# Fitting a helical minibinder to a CBS domain-containing protein

The binder covers a stretch of this CBS domain-containing protein where a largely hydrophobic helical surface meets a patch of acidic loop residues. All structures and outcomes here are computed, and none comes from a measurement.

Target sequence: MGTMPVRHLDCSPVVTVPATAPVREVVEELNGDDTDAVVVVDGAEPVGIVTFEDVALAIPHHDDVASMPAREVMTPNPVVLPESADAMDLPRVVDDHDVEQVPLVDADGNLTGIVGMTELVASVSEELRAVGDARDAYSPDYLDTARESRPSREGRVFRLSVGTED

Starting binder, 81 residues: SYRRRLARRARFLQRLVPALAEYAPSPELVAEFAELMKEFDEVAEEDDDSDEGDEKMEELFEMMKRIQRRMIVDIVLNSNQ

Co-folded model of the target and the binder:
Amino acid sequence: MGTMPVRHLDCSPVVTVPATAPVREVVEELNGDDTDAVVVVDGAEPVGIVTFEDVALAIPHHDDVASMPAREVMTPNPVVLPESADAMDLPRVVDDHDVEQVPLVDADGNLTGIVGMTELVASVSEELRAVGDARDAYSPDYLDTARESRPSREGRVFRLSVGTED
Amino acid sequence: SYRRRLARRARFLQRLVPALAEYAPSPELVAEFAELMKEFDEVAEEDDDSDEGDEKMEELFEMMKRIQRRMIVDIVLNSNQ
């Protein structure tokens, strides 16, 4: 197996808002979705990330945080990865930048997804399970003829099929 | 490094929740958070890198995150109720 592109991780749907969206809308999205982050966009380009922690940090400083625009609470200029990057670049980025979620972009800089370590761990764990199954099904016959019966072959091509599922 | 990140994130929540309680008091949520944080600390102190300890810490952290999220939702969205 060579590299696995990071876009092939099992991503949650990315949730976006424009920079002018009120924090109320951002919190509604955070509360109703499977993601820990809302991406702030200008057109299709990611310009910021808002998490519950970002909102919490704004609360003491404003009388009406719900009406604030997303750009005023967001973390601007988020660390991103090209969607074509090696999935193993993700742990380095997460650790080096102390981030939980990393937006993915295409060659034009347009948002295509968001991933975190949860998605990577899930994908790696599935790959390890499939490799174990393939080893069992692919045992050399000369080793098994000393013992007995053959296990069934599993039907998955593991390293070629890991990616986002719907 | 993942375990150290989890502990840092839990300590952040531990500072954050008392601050949030000033803006939308919820004695039940504050009490529940305090119990979860106590359990988290006990597991972190008694368990040197076991898989069971790590899994328990992760479970407790996710429960603490849900409490923090409920408090933030109450504060931000309550002004329209």
């Amino acid at each position: 197996m060579g590299t696995m592109p990071v876009r092939h991780l099992d991503c949650s749907p990315v949730v976006t808002v424009p920079a002018t969206a009120p924090v109320r809308e951002v919190v509604e999205e955070l509360n109703g979705d499977d993601t820990d982050a809302v991406v702030v966009v200008d057109g299709a380009e990611p310009v910021g990330i808002v998490t519950f922690e970002d909102v919490a940090l704004a609360i003491p400083h404003h009388d009406d945080v719900a009406s604030m625009p997303a750009r005023e609470v967001m973390t601007p200029n988020p660390v991103v990865l090209p969607e074509s990057a090696d999935a193993m670049d993700l742990p380095r980025v997460v650790d080096d930048h102390d981030v939980e979620q990393v937006p993915l972009v295409d060659a034009d800089g347009n948002l295509t997804g968001i991933v975190g370590m949860t998605e990577l761990v899930a994908s790696v764990s599935e790959e390890l399970r499939a490799v174990g199954d393939a080893r069992d099904a692919y045992s050399p016959d000369y080793l098994d003829t000393a013992r007995e019966s053959r296990p069934s072959r599993e039907g998955r091509v593991f390293r070629l099929s890991v990616g986002t599922e719907d | 490094s993942y375990r150290r990140r989890l502990a840092r994130r839990a300590r952040f929540l531990q500072r954050l929740v008392p601050a949030l309680a000033e803006y939308a008091p919820s004695p039940e949520l504050v009490a529940e958070f305090a119990e979860l944080m106590k359990e988290f600390d006990e597991v972190a102190e008694e368990d040197d890198d076991s898989d069971e300890g790590d899994e328990k810490m992760e479970e407790l952290f996710e429960m603490m995150k849900r409490i923090q999220r409920r408090m933030i939702v109450d504060i931000v969205l309550n002004s329209n109720q």

At the outset, the binder's third helix lays Ile72, Val73, Ile75, Val76 and Leu77 across the surface around target Val27, Phe52 and Ile59. Its first helix runs past target Ala56 and Pro60 and offers arginines to target Asp98 and Glu100. Each round is compared with the reference, the best design so far.

## Round 1: Ile75Gln

Assuming the binder acquires Ile75Gln, the complex is predicted to be less stable. Glutamine still reaches target Ile59 from the third helix, but a polar amide is probably a poorer partner for that hydrocarbon side chain. The binder also shifts, and its Arg5 loses a hydrogen bond to the backbone of target Val99. Ile75 stays.

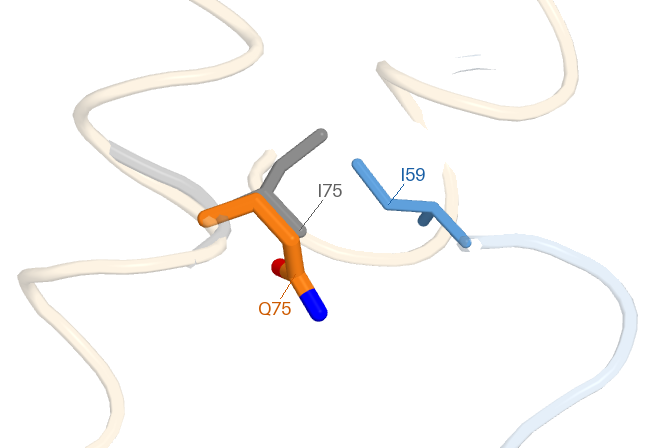
Ile75Gln beside target Ile59, with the old side chain gray, the new one orange and the target's residues blue. The close-ups each come from a single predicted structure, whose polar contacts are dashed; the discussion ignores those that don't recur across predictions.

## Round 2: Tyr23Lys

Tyr23Lys leaves us with a stronger predicted binder. The tyrosine, on the first helix, rests against target Ile59 and Pro60; lysine keeps the Ile59 contact and hydrogen-bonds to the backbone of target His62. A flexible hydrocarbon stem with a donor at its tip seems to suit this junction of helix and loop, though contacts also change elsewhere as the binder resettles. This becomes the reference.

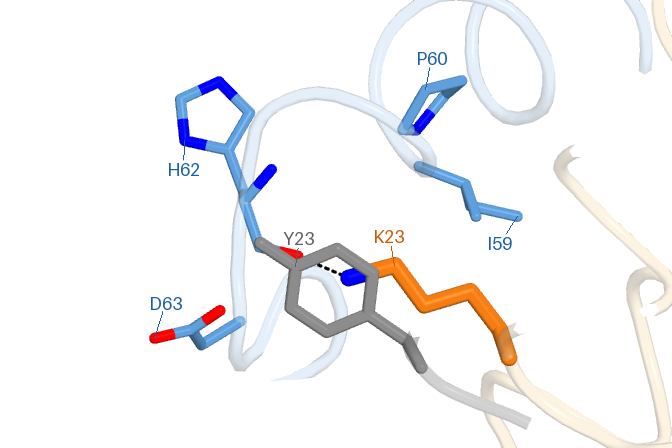
Tyr23Lys with target Ile59, Pro60, His62 and Asp63.

## Round 3: Tyr2Phe, Arg5Met, Asp51Thr

In the presence of Tyr2Phe, Arg5Met and Asp51Thr, modelled binding appears essentially unaffected. Methionine gives up the salt bridge from the first helix to target Asp98 and only grazes target Arg156, suggesting that the bridge is dispensable. Binder positions 2 and 51 make no lasting contact in either form. The reference stands.

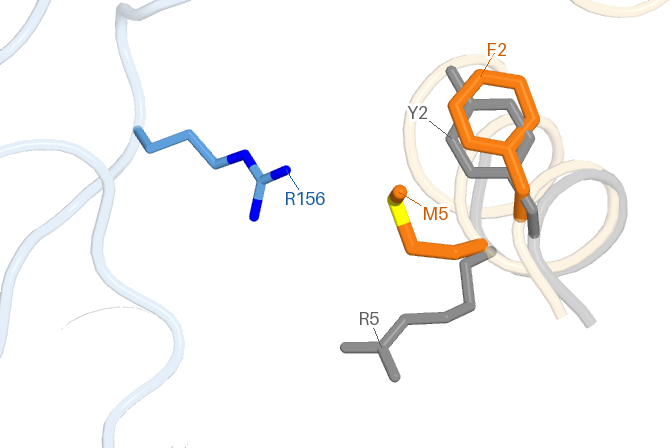
Arg5Met and Tyr2Phe with target Arg156, the old binder superposed on the new pose.

## Round 4: Arg5Gln, Ala19Lys, Lys23Val, Asp51Phe

What Arg5Gln, Ala19Lys, Lys23Val and Asp51Phe do to predicted binding is leave it about as it is. Gln5 loses the bridge to target Asp98, Lys19 meets target Pro60 as alanine did, and Phe51 finds no steady partner. Valine keeps target Ile59 but cannot hydrogen-bond to His62, so either that bond is not essential or the other substitutions compensate. None is kept.

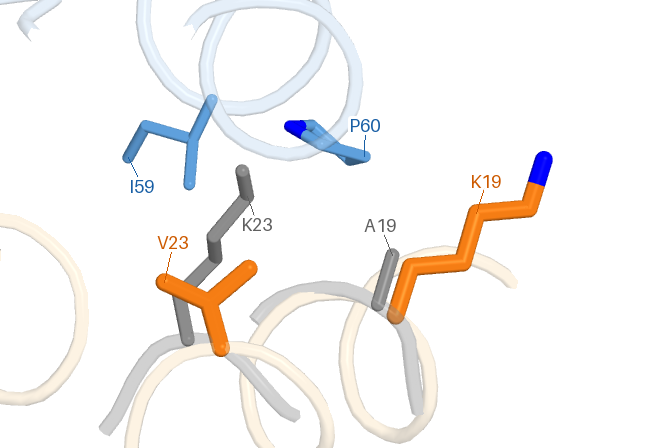
Lys23Val and Ala19Lys with target Ile59 and Pro60, the old binder superposed on the new pose.

## Round 5: Phe12Thr, Arg69Trp, Val73Gly

For the variant with Phe12Thr, Arg69Trp and Val73Gly, computed binding strength shrinks. Threonine loses most of phenylalanine's contact with target Glu53 and Leu57. Tryptophan stays against target Phe52 but cannot replace the salt bridge to Asp36. Glycine gives up valine's packing against target Asn31 and Phe52, and may also loosen the third helix. Any of these could contribute, and all are dropped.

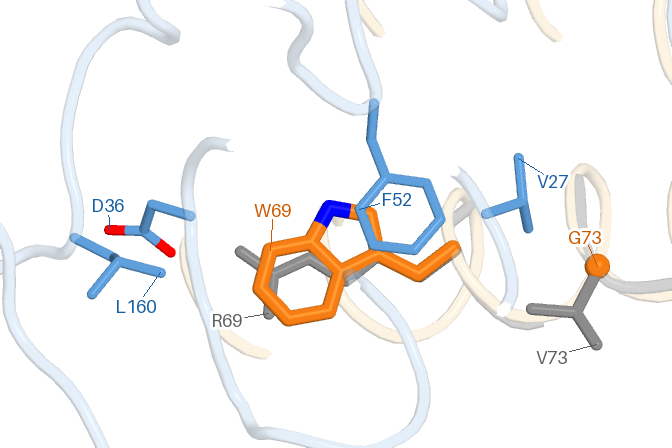
Arg69Trp and Val73Gly with target Val27, Asp36 and Phe52, the old binder superposed on the new pose.

## Round 6: Asp54Glu, Arg69Ile, Val76Asn

Assuming the binder takes on Asp54Glu, Arg69Ile and Val76Asn, the complex is expected to be far less stable. Binder Val76 nestles among target Val23, Arg24, Val27 and Ala66, whereas asparagine keeps only Arg24 and Val27. Ile69 forfeits the bridge to target Asp36, and binder Ile72 and Val73 slip off target Phe52; position 54 stays clear of the interface. An amide in a greasy site is a plausible cause, though it is not tested alone. We keep the reference.

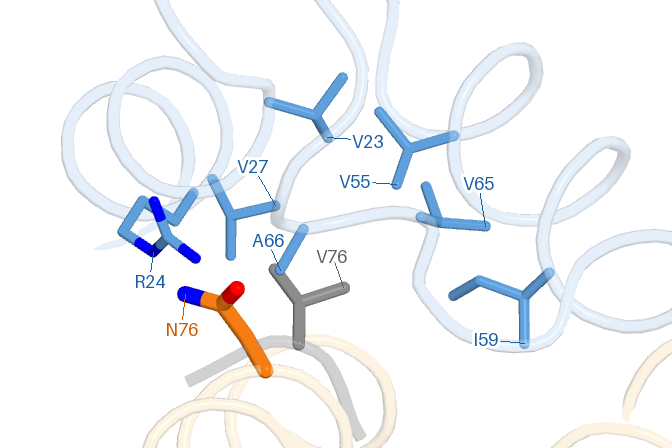
Val76Asn among target Val23, Arg24, Val27 and Ala66.

## Round 7: Val73Ser, Ile75Leu, Leu77Tyr

Val73Ser, Ile75Leu and Leu77Tyr leave a weaker predicted binder. Serine and tyrosine both hydrogen-bond to target Asn31, but they lose target Phe52 and Arg24 respectively, while leucine preserves the contact with target Ile59. The new bonds must compete with water and may not repay the lost packing. The set is discarded.

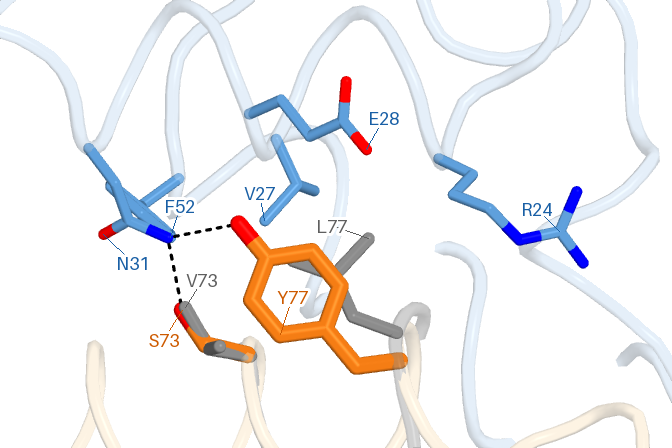
Leu77Tyr and Val73Ser with target Arg24, Val27, Glu28, Asn31 and Phe52.

## Round 8: Tyr2Phe, Ile75Pro, Leu77Met

With Tyr2Phe, Ile75Pro and Leu77Met present, modelled binding appears diminished. Methionine retains leucine's partners, and Phe2 picks up target Arg159. Proline is the natural suspect, since it loses target Ile59 and lacks the amide hydrogen that a helix needs, but its share cannot be separated out. Nothing carries forward.

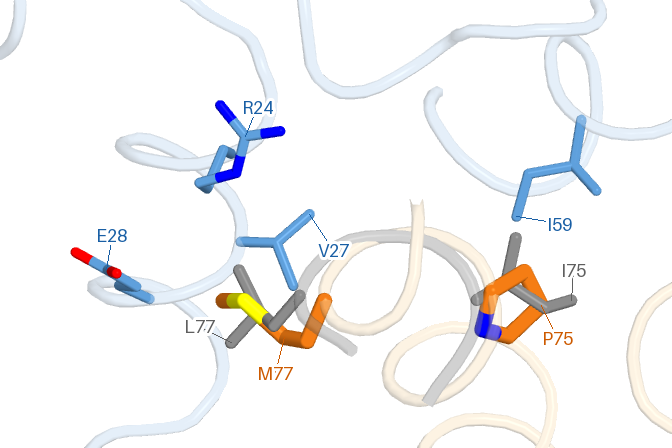
Leu77Met and Ile75Pro with target Arg24, Val27, Glu28 and Ile59.

## Round 9: Leu20Gln, Lys23Tyr, Asp51Ala

What Leu20Gln, Lys23Tyr and Asp51Ala do to predicted binding is weaken it sharply. Restoring tyrosine undoes round 2, removing the bond to the backbone of target His62. Nearby on the first helix, Gln20 loses leucine's hold on target Ile59 and merely brushes Ala56, which probably compounds the damage. Binder position 51 remains out of contact. The reference is unchanged.

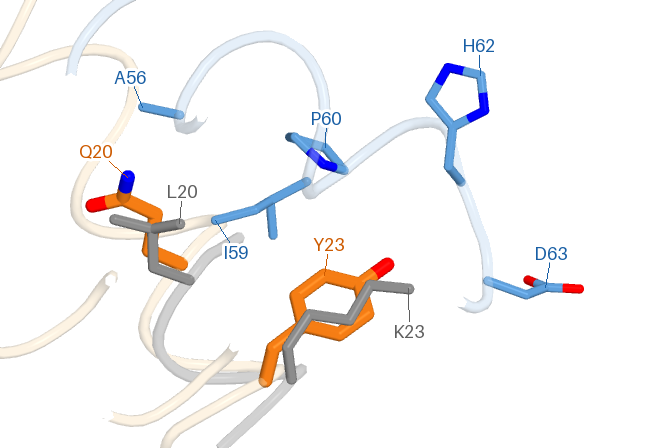
Lys23Tyr and Leu20Gln with target Ala56, Ile59, Pro60 and His62.

## Round 10: Tyr2Met, Arg5Val, Phe12Arg, Ala19Glu

For the variant with Tyr2Met, Arg5Val, Phe12Arg and Ala19Glu, computed binding strength persists. Arg12 trades aromatic packing for a salt bridge to target Glu53, while Val5 loses the bridge to target Asp98, so a gain and a loss may cancel. Glu19 still lies against target Pro60, and Met2 has no regular partner. These are not adopted.

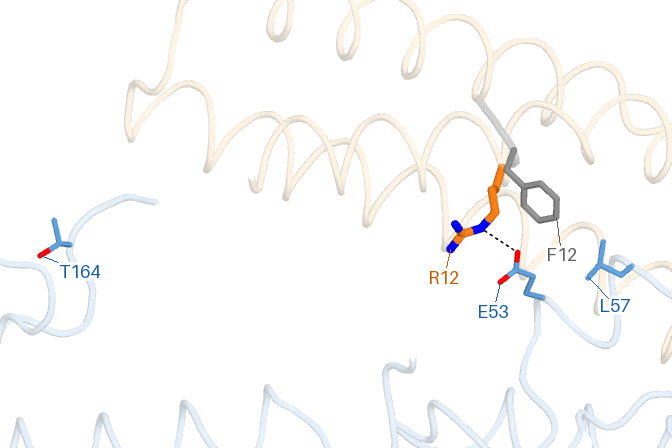
Phe12Arg with target Glu53, Leu57 and Thr164.

## Round 11: Arg5Lys, Arg8Ala, Glu58Ala, Asn80Met

Given Arg5Lys, Arg8Ala, Glu58Ala and Asn80Met, the complex is predicted to be about as stable as before. Lysine conserves the charge and the bridge to target Asp98, and binder Arg8 and Glu58 have no steady contacts to lose. In the binder's tail, Met80 drops a hydrogen bond to target Asp64 with no evident net cost. The reference holds.

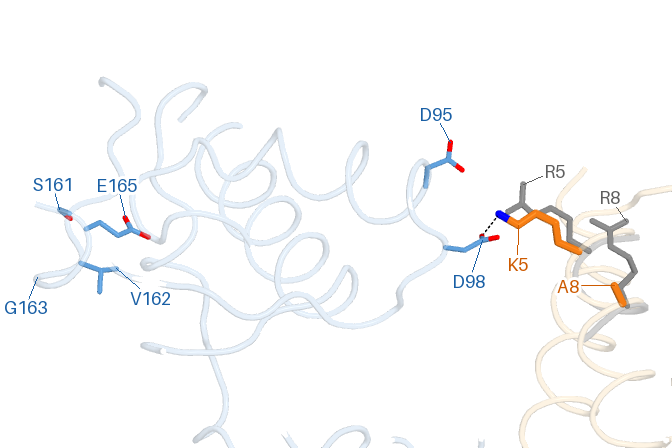
Arg5Lys and Arg8Ala with target residues including Asp95 and Asp98.

## Round 12: Arg9Ile, Phe12Gln, Asp51Thr, Ile72Val

Arg9Ile, Phe12Gln, Asp51Thr and Ile72Val leave a binder predicted to be about equally good. Ile9 loses the bridge to target Glu100, Gln12 only skims target Leu57, and Thr51 stays off the interface. Valine reaches the same target residues as isoleucine. Binder Leu16 settles onto target Ala56 and Leu57, perhaps offsetting the losses. The set is not retained.

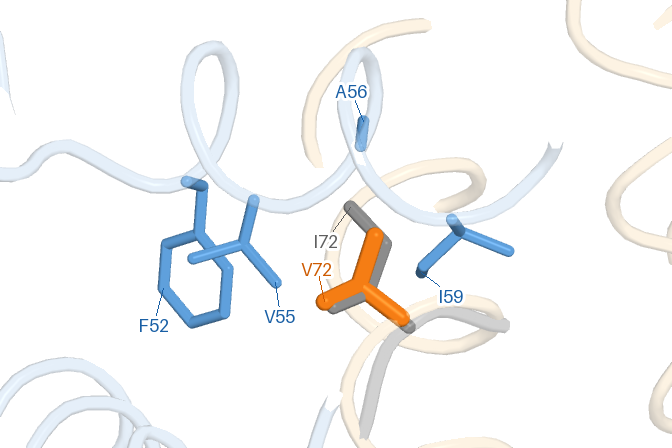
Ile72Val with target Phe52, Val55, Ala56 and Ile59, the old binder superposed on the new pose.

## Round 13: Glu58Phe

In the presence of Glu58Phe, modelled binding appears unaffected. Neither side chain engages the target consistently from this part of the third helix, which presumably explains why swapping a charge for a ring matters so little. Glu58 stays.

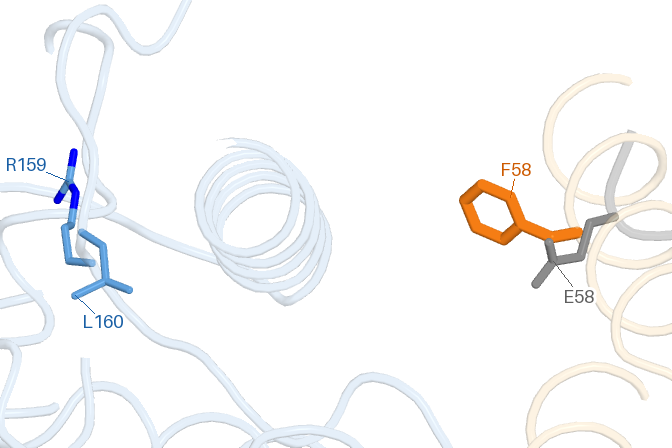
Glu58Phe with target Arg159 and Leu160.

## Round 14: Phe12Arg, Val30Thr, Asp54Phe, Ile72Val

What Phe12Arg, Val30Thr, Asp54Phe and Ile72Val do to predicted binding is strengthen it. In place of phenylalanine's packing, Arg12 bridges target Glu53 and Asp98, and binder Arg5 regains the backbone of target Val99. Val72 keeps isoleucine's partners, while Thr30, on the second helix, and Phe54 make no lasting contact.

Better charge pairing is an attractive explanation, but Phe12Arg and Ile72Val each appear in earlier neutral sets, so the credit belongs to the combination. All four enter the reference.

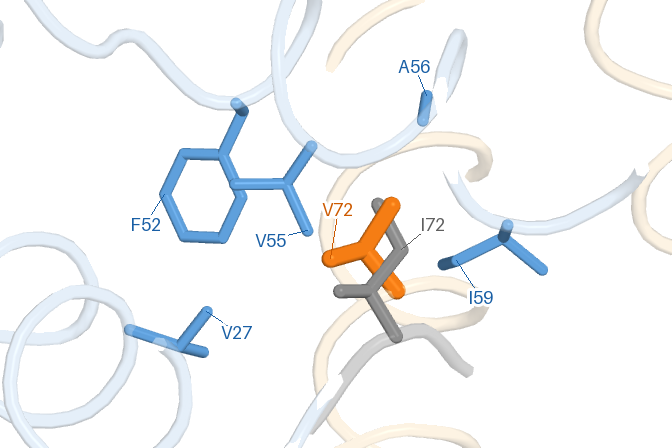
Ile72Val with target Val27, Phe52, Val55, Ala56 and Ile59.

## Round 15: Glu59Asp, Gln68Phe, Arg69Asn

For the variant with Glu59Asp, Gln68Phe and Arg69Asn, all on the third helix, computed binding strength grows. Gln68 touches target Ala56 and hydrogen-bonds to the backbone of Phe52; phenylalanine instead spreads over target Phe52, Glu53 and Ala56. Asn69 stays against target Phe52 without the bridge to Asp36, and binder position 59 has no steady partner. Burying more hydrophobic surface may outweigh the lost polar bonds. This becomes the reference.

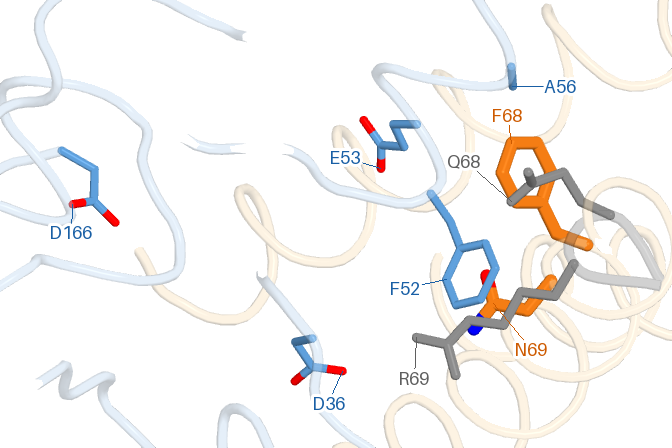
Gln68Phe and Arg69Asn with target Asp36, Phe52, Glu53 and Ala56.

## Round 16: Asp59Glu

Assuming the binder acquires Asp59Glu, the complex is expected to be about as stable as before. Neither acid holds on to the target. This reversal suggests that the previous gain comes from Gln68Phe, Arg69Asn or both. The reference keeps Asp59.

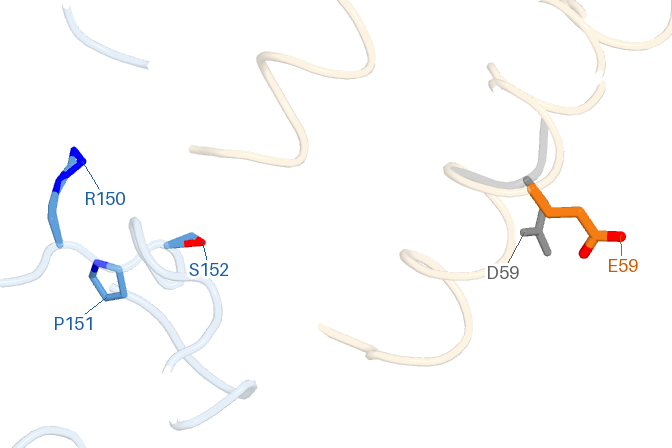
Asp59Glu with target Arg150, Pro151 and Ser152.

## Round 17: Arg9Lys, Lys23Arg, Glu58Gln

Arg9Lys, Lys23Arg and Glu58Gln leave predicted affinity much the same. Lys9 still pairs with target Glu100, and Arg23 reproduces lysine's packing and its bonds to the backbone of target Ile59 and His62. Gln58 remains unengaged. The two basic side chains look interchangeable at these sites, and the reference stands.

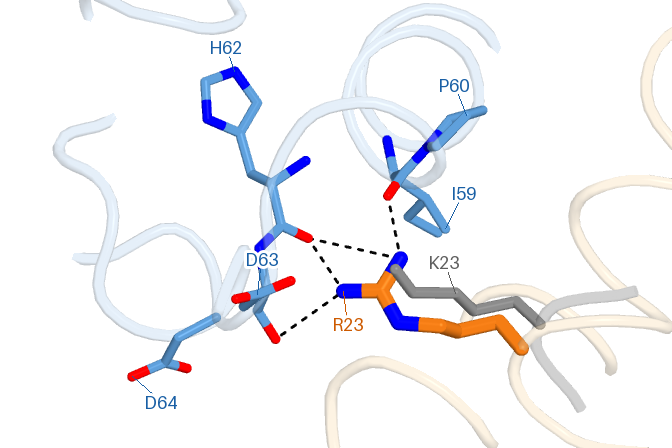
Lys23Arg with target Ile59, Pro60, His62, Asp63 and Asp64.

## Round 18: Arg5Phe, Glu32Arg, Glu62Arg

With Arg5Phe, Glu32Arg and Glu62Arg present, modelled binding appears little changed. Phe5 exchanges arginine's salt bridges and backbone bond for packing against target Val94, Asp98, Val99 and Glu100. The new arginines find no steady partners, but binder Arg8 and Arg9 gain bridges to target Asp95 and Glu53 respectively, which may compensate. None is kept.

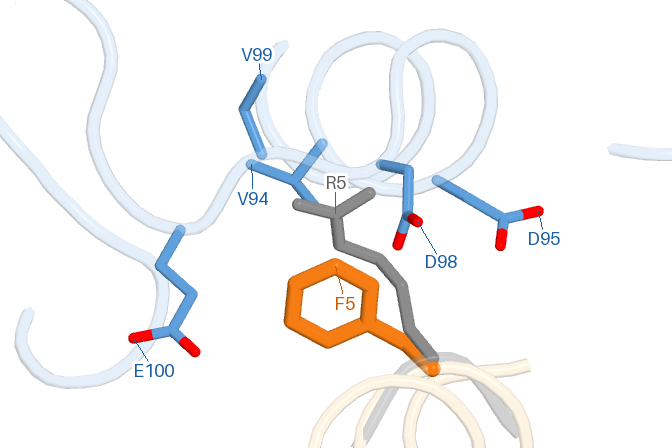
Arg5Phe with target Val94, Asp95, Asp98, Val99 and Glu100, the old binder superposed on the new pose.

## The resulting design

The best design is the reference from round 15, carrying Phe12Arg, Tyr23Lys, Val30Thr, Asp54Phe, Glu59Asp, Gln68Phe, Arg69Asn and Ile72Val. It is predicted to bind far better than the start, and its interface is modelled with confidence.

Final binder: SYRRRLARRARRLQRLVPALAEKAPSPELTAEFAELMKEFDEVAEEDDDSDEGFEKMEDLFEMMKRIFNRMVVDIVLNSNQ

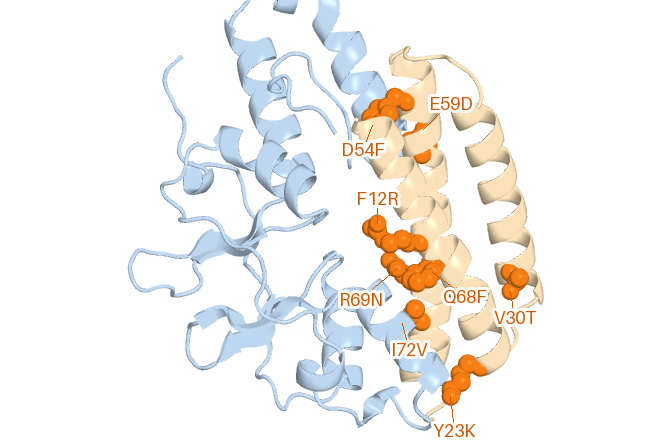
The final complex, with the target pale blue, the binder pale orange and the side chains that differ from the start as orange spheres.

## What this target wants from a binder

The predictions favor a hydrophobic face on the binder's third helix: Phe68 over target Phe52 and Ala56 with Asn69 beside it, valine or isoleucine at 72, Val73 against target Phe52, Ile75 against target Ile59, and Val76 and Leu77 around target Val27. Only position 75 is tested alone, so the rest is inferred from grouped substitutions.

On the first helix, they favor Leu20 against target Ile59, and lysine or arginine at 23, where it can reach the backbone of target His62. Basic side chains at 5, 9 and 12 complement target Glu53, Asp98 and Glu100, although no single salt bridge there looks indispensable, and position 5 accepts very different residues. Binder positions 58 and 59 seem to matter little.

The predictions argue against tyrosine at 23 and glutamine at 75 and, less directly, against polar residues at 20, 73 and 76, or glycine and proline in the third helix's contact stretch. Above all, they favor keeping the target's hydrophobic surface covered.